# Fitting an antibody to a hydrophobic sheet with a polar rim

This site on adenine phosphoribosyltransferase, from a marine sediment metagenome, poses a mixed chemical problem. Its strands display hydrophobic side chains right beside charged and polar ones. Burying the first kind is generally favorable, while taking water from the second carries a cost.

Target sequence: MLLKGEKVLLFDDLLATGGTAKAAVNLIEKAGGIVKGIAFVIELTGSLNGRKKLKDYKVISLLEIPVEE

Starting antibody Fv: VH: QVQLQQSGAELVKPGASVKISCKASGYTFIYPVSNWVKQRPGKGLEWIGQILHVYDIINYNGKFKGKATLTADKSSSTAYMQFSSLTSEDSAVYFCARLVLIGLELSEYWGQGTTLTVSS VL: DIQMTQTTSSLSASLGDRVSISCRASQDVDHYLNWYQQKPDGTVKLLIHYADDLLSGVPSRFSGSGFGTDYSLTITNLEQEDIATYFCQQYYRYPYTFGAGTKLEIK

The predicted pose of the binder on its target:
């Protein structure tokens, strides 16, 4: 159960465009939570820049895989 | 507390193969990433490749593709790098580095290095 | 490949000093840049991740800055334990590449 003002750490396995993570952050904040940081196993970089969509948060990724077009 | 122990120095002849191990102790991590690095005096540092242990996602520096093979044993927290068709250009110190995440804190541990000498 | 240039190969400073080590990439690396410390005994430690994120356990006198192609590592209140060689490394494109290193000595 999420209490108003609860500090939340968000973990997911993939950051690509950032849309899924942003939607999850929005839901947490709408419920009154405070997102303190976001962690990913894999971040796709290069032609993707999903980290920019999350620029207001601390973002950490274990493996940055550059993708190209 | 966390330590990466690499296998000992190797002296081999050209054309041989060698397998270097890198075992983590002191803690178990869910999503370890291992990177391998070559260090030669006067030639600087070269990234060989990386492996995400849990999913066996492997990426190589193209310079080492076909020369190096990366594997991991998830149950023993050990990463391996196998070299084939060795030449004197492969003589170097080889490091493993293990990137781990605990909560939102990154840590990266380096092994002590493994000296490989290829001599005819 | 992205070339990483550390033009200063050796740097001398006194205890308590503030020093900065520069790193230039041959193309934009978009903050995907690390700083490493290699002690004289050969041990290696990651100091800074993603250009300016200090790793847990690294003293706060270390800091990273920069953007685009130009990055710096700054050490304040220099201590004897800071004697080492410092490397930058980009991880924006494969293959990941390192600078040649800057050796810091205490005079």
């Amino acid at each position: 159960m999420l209490l108003k003002g609860e500090k939340v750490l968000l973990f997911d396995d993939l950051l690509a465009t950032g849309g899924t993570a942003k939607a999850a952050v929005n839901l947490i904040e709408k419920a009154g939570g405070i997102v303190k940081g976001i962690a990913f196993v894999i971040e796709l970089t290069g032609s993707l820049n999903g980290r920019k969509k999350l620029k207001d948060y601390k973002v950490i990724s274990l493996l940055e895989i550059p993708v190209e077009e | 507390q966390v330590q990466l122990q690499q296998s000992g120095a190797e002296l081999v002849k050209p054309g041989a193969s060698v397998k270097i191990s890198c075992k983590a102790s002191g803690y178990t991590f869910i999503y370890p990433v291992s990177n391998w690095v070559k260090q030669r005096p006067g030639k600087g540092l070269e990234w060989i490749g990386q492996i995400l242990h849990v999913y066996d996602i492997i990426n190589y520096n193209g310079k080492f593709k076909g020369k190096a093979t990366l594997t991991a044993d998830k149950s023993s927290s050990t990463a391996y790098m196998q070299f084939s068709s060795l030449t004197s250009e492969d003589s170097a110190v080889y490091f493993c580095a293990r990137l781990v995440l605990i909560g939102l804190e990154l840590s990266e541990y380096w092994g002590q290095g493994t000296t490989l000498t290829v001599s005819s | 490949d992205i070339q990483m240039t550390q033009t200063t190969s050796s740097l001398s400073a006194s205890l308590g000093d503030r020093v900065s080590i520069s790193c230039r990439a041959s193309q934009d690396v978009d903050h995907y840049l690390n700083w490493y410390q290699q002690k004289p005994d050969g041990t290696v430690k990651l100091l800074i991740h993603y250009a300016d994120d200090l790793l847990s356990g690294v003293p706060s006198r270390f800091s990273g800055s920069g953007f685009g192609t130009d990055y710096s590592l700054t050490i304040t209140n220099l201590e004897q334990e800071d004697i080492a060689t410092y490397f930058c490394q980009q991880y924006y494109r494969y293959p990941y590449t390192f600078g040649a290193g800057t050796k810091l000595e205490i005079k």

Every structure and outcome here is computed, not measured. Numbering is sequential along each chain. Binder residues carry VH or VL, and all others belong to the target. Each design modifies the current lead, initially the starting Fv.

## 1. VL R93L

VL R93, in CDR-L3, forms a salt bridge with E68. With leucine there, the design is predicted to bind about as tightly as the current lead, which stays.

The leucine rests against P66, while both that bridge and one between VL D30 and K52 disappear. Nonpolar contact may offset the lost charge pairs.

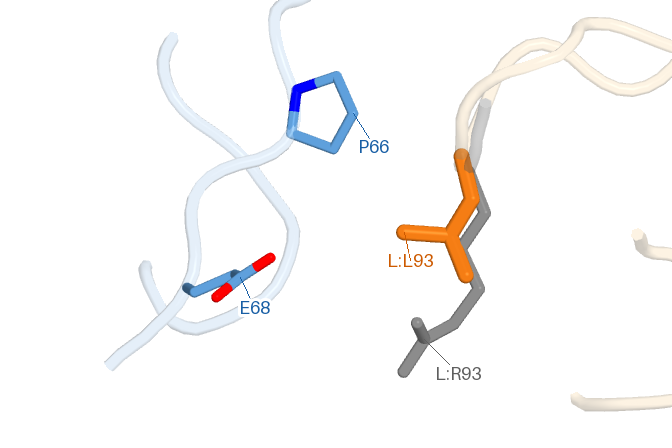
VL R93L is shown with the old side chain gray, the new one orange, and target P66 and E68 blue. Here and below, any dashes link polar atoms that lie close in one sampled model; the text goes by what most predictions agree on, which may be fewer bonds.

## 2. VH Y31E, I57V and G103R

VH Y31, in CDR-H1, covers F11, V41 and L62. VH I57 grazes I42, L63 and I65, and VH G103 has no steady partner. Relative to the current lead, these edits make a far poorer predicted binder.

No reliable pose emerges. Placing a carboxylate against hydrophobic residues is a plausible cause, though the edits cannot be separated.

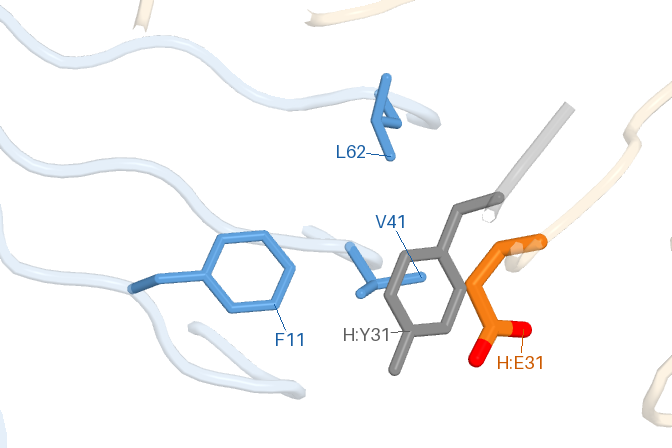
VH Y31E is shown with target F11, V41 and L62.

## 3. VL Y92R

VL Y92 lies against the loop residue G46. When arginine replaces it, modelled binding is essentially unchanged, and the edit is not kept.

The arginine brushes T45, G46 and P66, and VH L52 loses V41. The aromatic ring seems dispensable here.

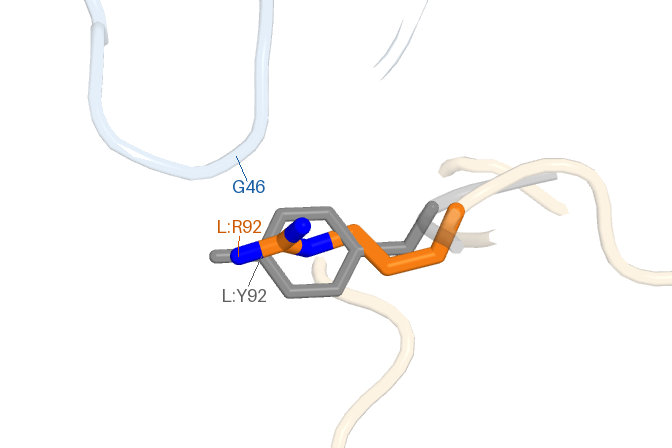
VL Y92R is shown with target G46.

## 4. VH P32A, V54G and Y55Q

VH P32 and VH V54 make no lasting contact, and VH Y55 skims D13 and V41. With these edits, the binder is expected to hold the target more firmly, and it becomes the current lead.

Of the new residues, only VH A32 reaches the target, just touching L62. VH L106 gains L62, while VH L101 loses I60 and VL D30 loses its salt bridge. The edits may help the loops settle, but none can be credited individually.

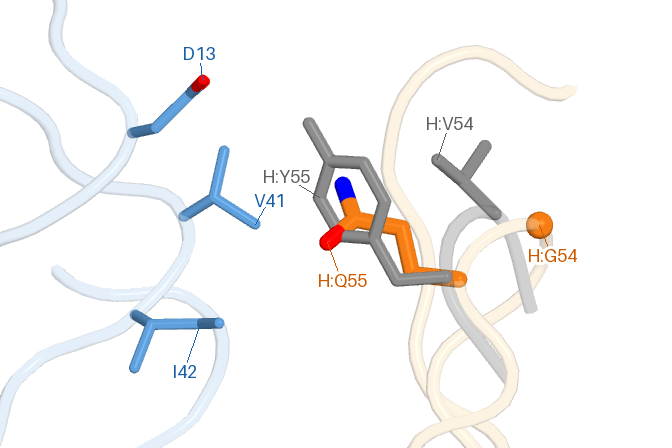
VH Y55Q and V54G are shown with target D13, V41 and I42.

## 5. VH L99P, L104I and L106V

In CDR-H3, VH L99 meets L62, VH L104 covers L9, G37 and I38, and VH L106 spans I60 and L62. The resulting design is predicted to bind far more loosely than the current lead.

The proline merely grazes L62 and the isoleucine I60, while the valine keeps only I60. VH L101 also loses L62. Proline and beta-branched residues restrict the backbone, which may keep this loop from lying along the sheet.

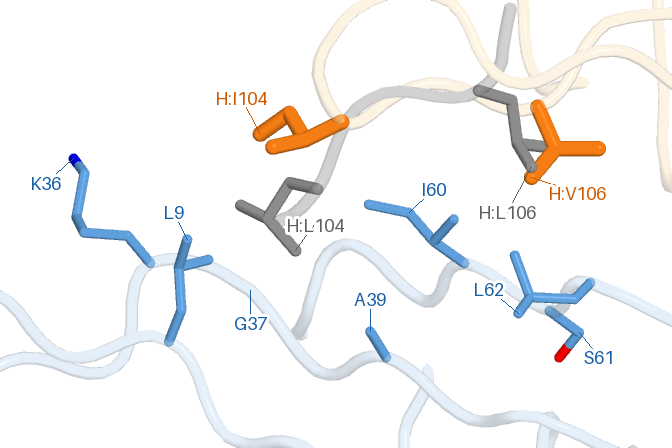
VH L104I and L106V are shown with target L9, G37, I60 and L62.

## 6. VH L101I

VH L101 sits against L62. Relative to the current lead, isoleucine makes a poorer predicted binder.

It touches both I60 and L62, VH L104 gains a backbone hydrogen bond to K58, and VL D30 regains K52. However, VH L106 loses L62. Moving the branch point may disturb neighboring packing, and added contacts need not mean a better fit.

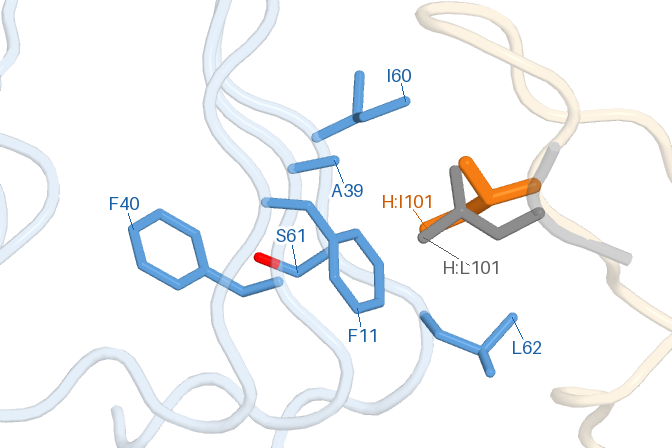
VH L101I is shown with target F11, A39, I60 and L62.

## 7. VH L52P, VH G103Y and VL Y92F

VH L52, in CDR-H2, nestles among V41, I42 and L63. VH G103 skims L9 and A39, and VL Y92 meets G46. When these edits are applied, binding is expected to weaken.

The proline retains only L63, the tyrosine finds no stable partner, and the phenylalanine keeps G46. VH L104 trades G37 and I38 for F11. Lost reach at VH 52 may contribute, despite some new packing elsewhere.

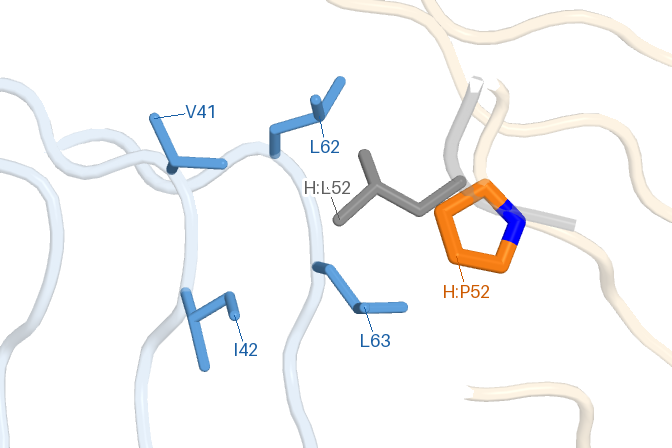
VH L52P is shown with target V41, I42, L62 and L63.

## 8. VL L33F

VL L33 does not engage the target. With phenylalanine, the binder is predicted to hold about as firmly, so the current lead stays.

The new ring makes no steady contact either, which probably explains the indifference.

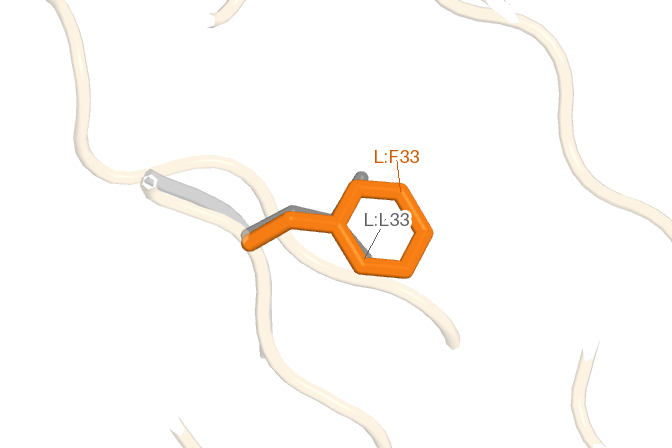
VL L33F is shown with no target residue close enough to draw.

## 9. VL Y32H

VL Y32, in CDR-L1, hydrogen-bonds to E43 and R51 and also lies against T45 and E64. The histidine version is a tighter predicted binder and becomes the current lead.

Histidine hydrogen-bonds to E64. VL R93 gains P66, while VL Y50, VL Y91 and VL Y92 lose their packing. A compact polar ring may suit this acidic rim.

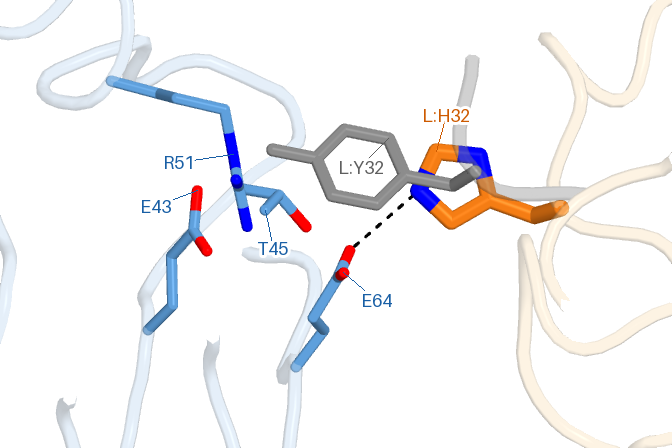
VL Y32H is shown with target E43, T45, R51 and E64.

## 10. VH Y31R, V33W and Q50I

VH Y31 covers F11 and V41, VH V33 meets L62, and VH Q50 brushes L63. Relative to the current lead, these edits give a much poorer computed binder.

The antibody cannot be placed with confidence. Charge at VH 31 is again suspect, now with the opposite sign, but the bulky tryptophan could also crowd the interface.

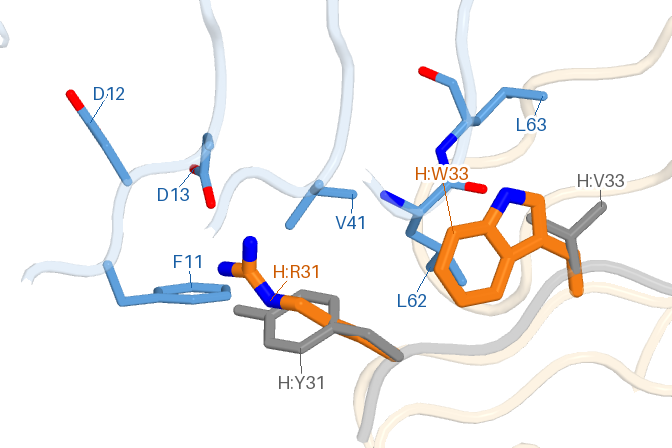
VH Y31R and V33W are laid onto the earlier design's pose, with target F11, V41, L62 and L63.

## 11. VH L52P, L104A and L106Y

VH L52 contacts V41, I42 and L63. VH L104 reaches L9, G37, I38, K58 and I60, and VH L106 spans I60 and L62. When all three change, predicted binding weakens sharply.

The pose is too uncertain for contacts to be read. Shortening two leucines and enlarging another probably spoils the fit to the sheet.

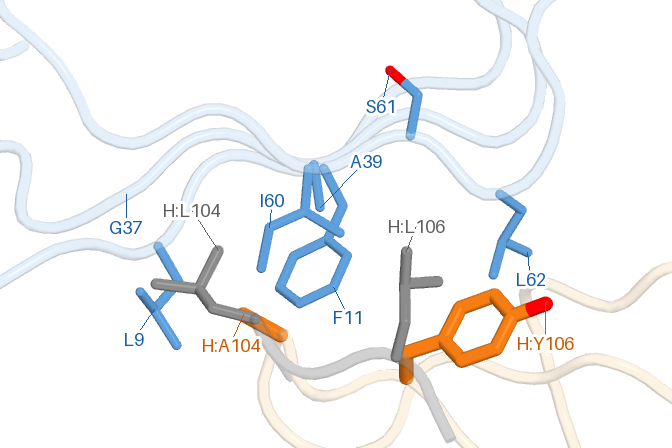
VH L104A and L106Y are shown with target L9, G37, I60 and L62.

## 12. VH A32G, VH L52F and VL H32N

VH A32 grazes L62, VH L52 sits among V41, I42 and L63, and VL H32 hydrogen-bonds to E64. With these edits, the binder is expected to hold far less firmly than the current lead.

No dependable complex results. A floppier loop, an oversized ring or a lost hydrogen bond could each be responsible.

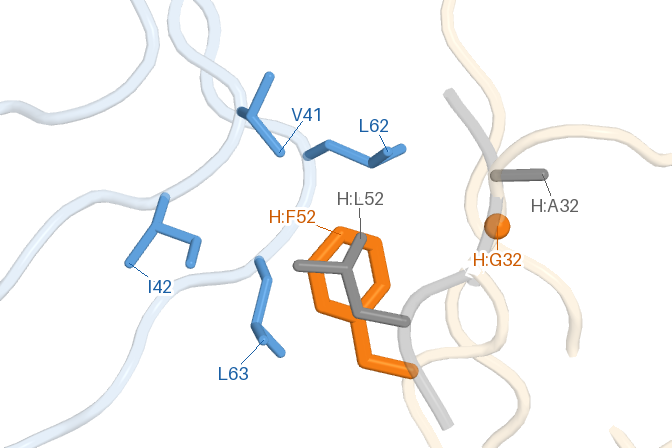
VH L52F and A32G are shown with target V41, I42, L62 and L63.

## 13. VH L52I, VH L101P and VL Y96F

VH L52 has those same partners, VH L101 covers I60 and L62, and VL Y96 skims L63 and E64. The edited design is predicted to bind far more loosely than the current lead.

Its placement is unresolved. Proline may distort CDR-H3, although the conservative-looking edits cannot be cleared.

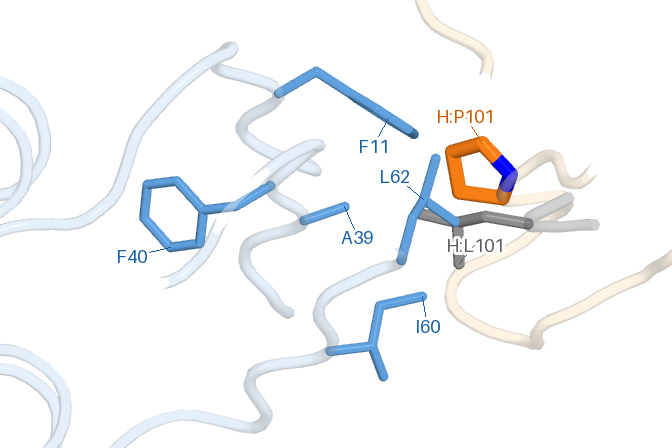
VH L101P is shown with target F11, A39, I60 and L62.

## 14. VL H32Y, L33F and Y96H

VL H32 hydrogen-bonds to E64, VL L33 has no target partner, and VL Y96 lightly touches L63 and E64. Relative to the current lead, these edits make a better predicted binder, and all are carried forward.

The restored tyrosine recovers its hydrogen bonds to E43 and R51, while VL F33 and VL H96 make no steady contact. VH Q50 gains L63, VH L101 gains A39 and VL Y50 regains R51, though VL R93 leaves P66.

This sequence differs from design 8 only by VL Y96H, which points to that edit as the source of the gain. Its own contacts do not explain why, so the effect may be indirect.

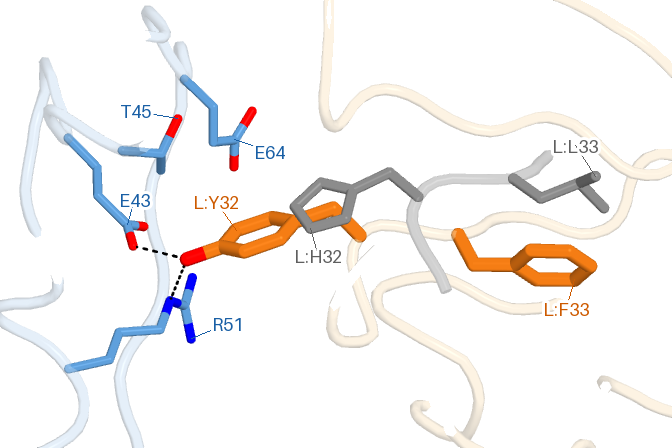
VL H32Y and L33F are shown with target E43, T45, R51 and E64.

## 15. VH L101K, VL D30T and VL Y32S

VH L101 rests on A39 and L62, VL D30 brushes N49, and VL Y32 engages E43, T45, R51 and E64. When these edits are applied, binding is expected to weaken greatly.

The lysine lies against F11, A39 and I60, the threonine has no steady partner, and the serine only hydrogen-bonds to E64. Charge on a nonpolar surface and loss of the ring are both likely costs.

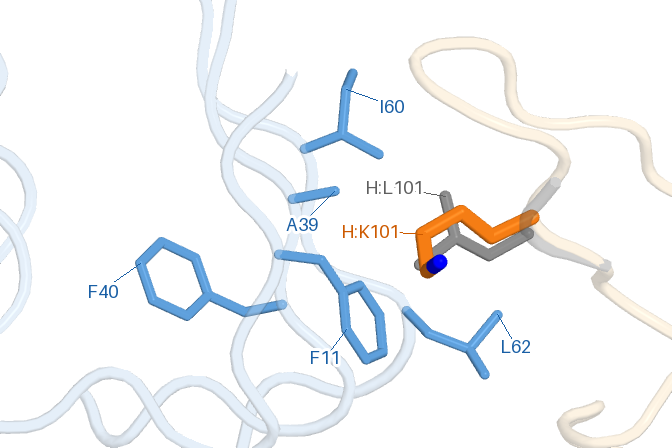
VH L101K is shown with target F11, A39, I60 and L62.

## What this target wants

Design 14 is the best overall, predicted to bind far better than the start and in a confident pose. It carries VH P32A, V54G and Y55Q, plus VL L33F and Y96H.

Final sequence: VH: QVQLQQSGAELVKPGASVKISCKASGYTFIYAVSNWVKQRPGKGLEWIGQILHGQDIINYNGKFKGKATLTADKSSSTAYMQFSSLTSEDSAVYFCARLVLIGLELSEYWGQGTTLTVSS VL: DIQMTQTTSSLSASLGDRVSISCRASQDVDHYFNWYQQKPDGTVKLLIHYADDLLSGVPSRFSGSGFGTDYSLTITNLEQEDIATYFCQQYYRYPHTFGAGTKLEIK

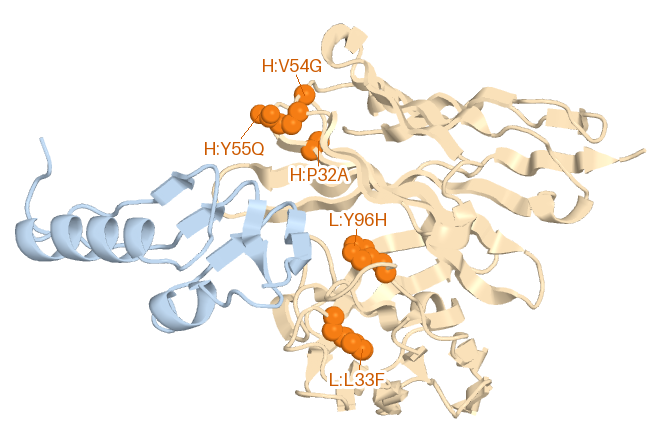
The final complex is shown with the target pale blue, the binder pale orange, and side chains that differ from the start as orange spheres.

The predictions favor a largely hydrophobic VH surface over the strands. VH Y31 covers F11 and V41, VH L52 fits among V41, I42 and L63, and VH V33 and VH Q50 adjoin L63. Leucines at VH 99, 101, 104 and 106 cover the patch from L9 across to L62. Shape matters at VH 101, where even isoleucine falls short; the evidence for the other positions comes from combined edits.

At the polar rim, they favor a hydrogen-bonding ring, tyrosine or histidine, at VL 32, supported by tyrosines at VL 50, 91 and 94. Histidine is preferred to tyrosine at VL 96, while VL 33, 92 and 93 tolerate the single edits tried. They argue against combinations that put charge on the hydrophobic sheet, replace its contacting leucines with proline, or markedly resize those side chains.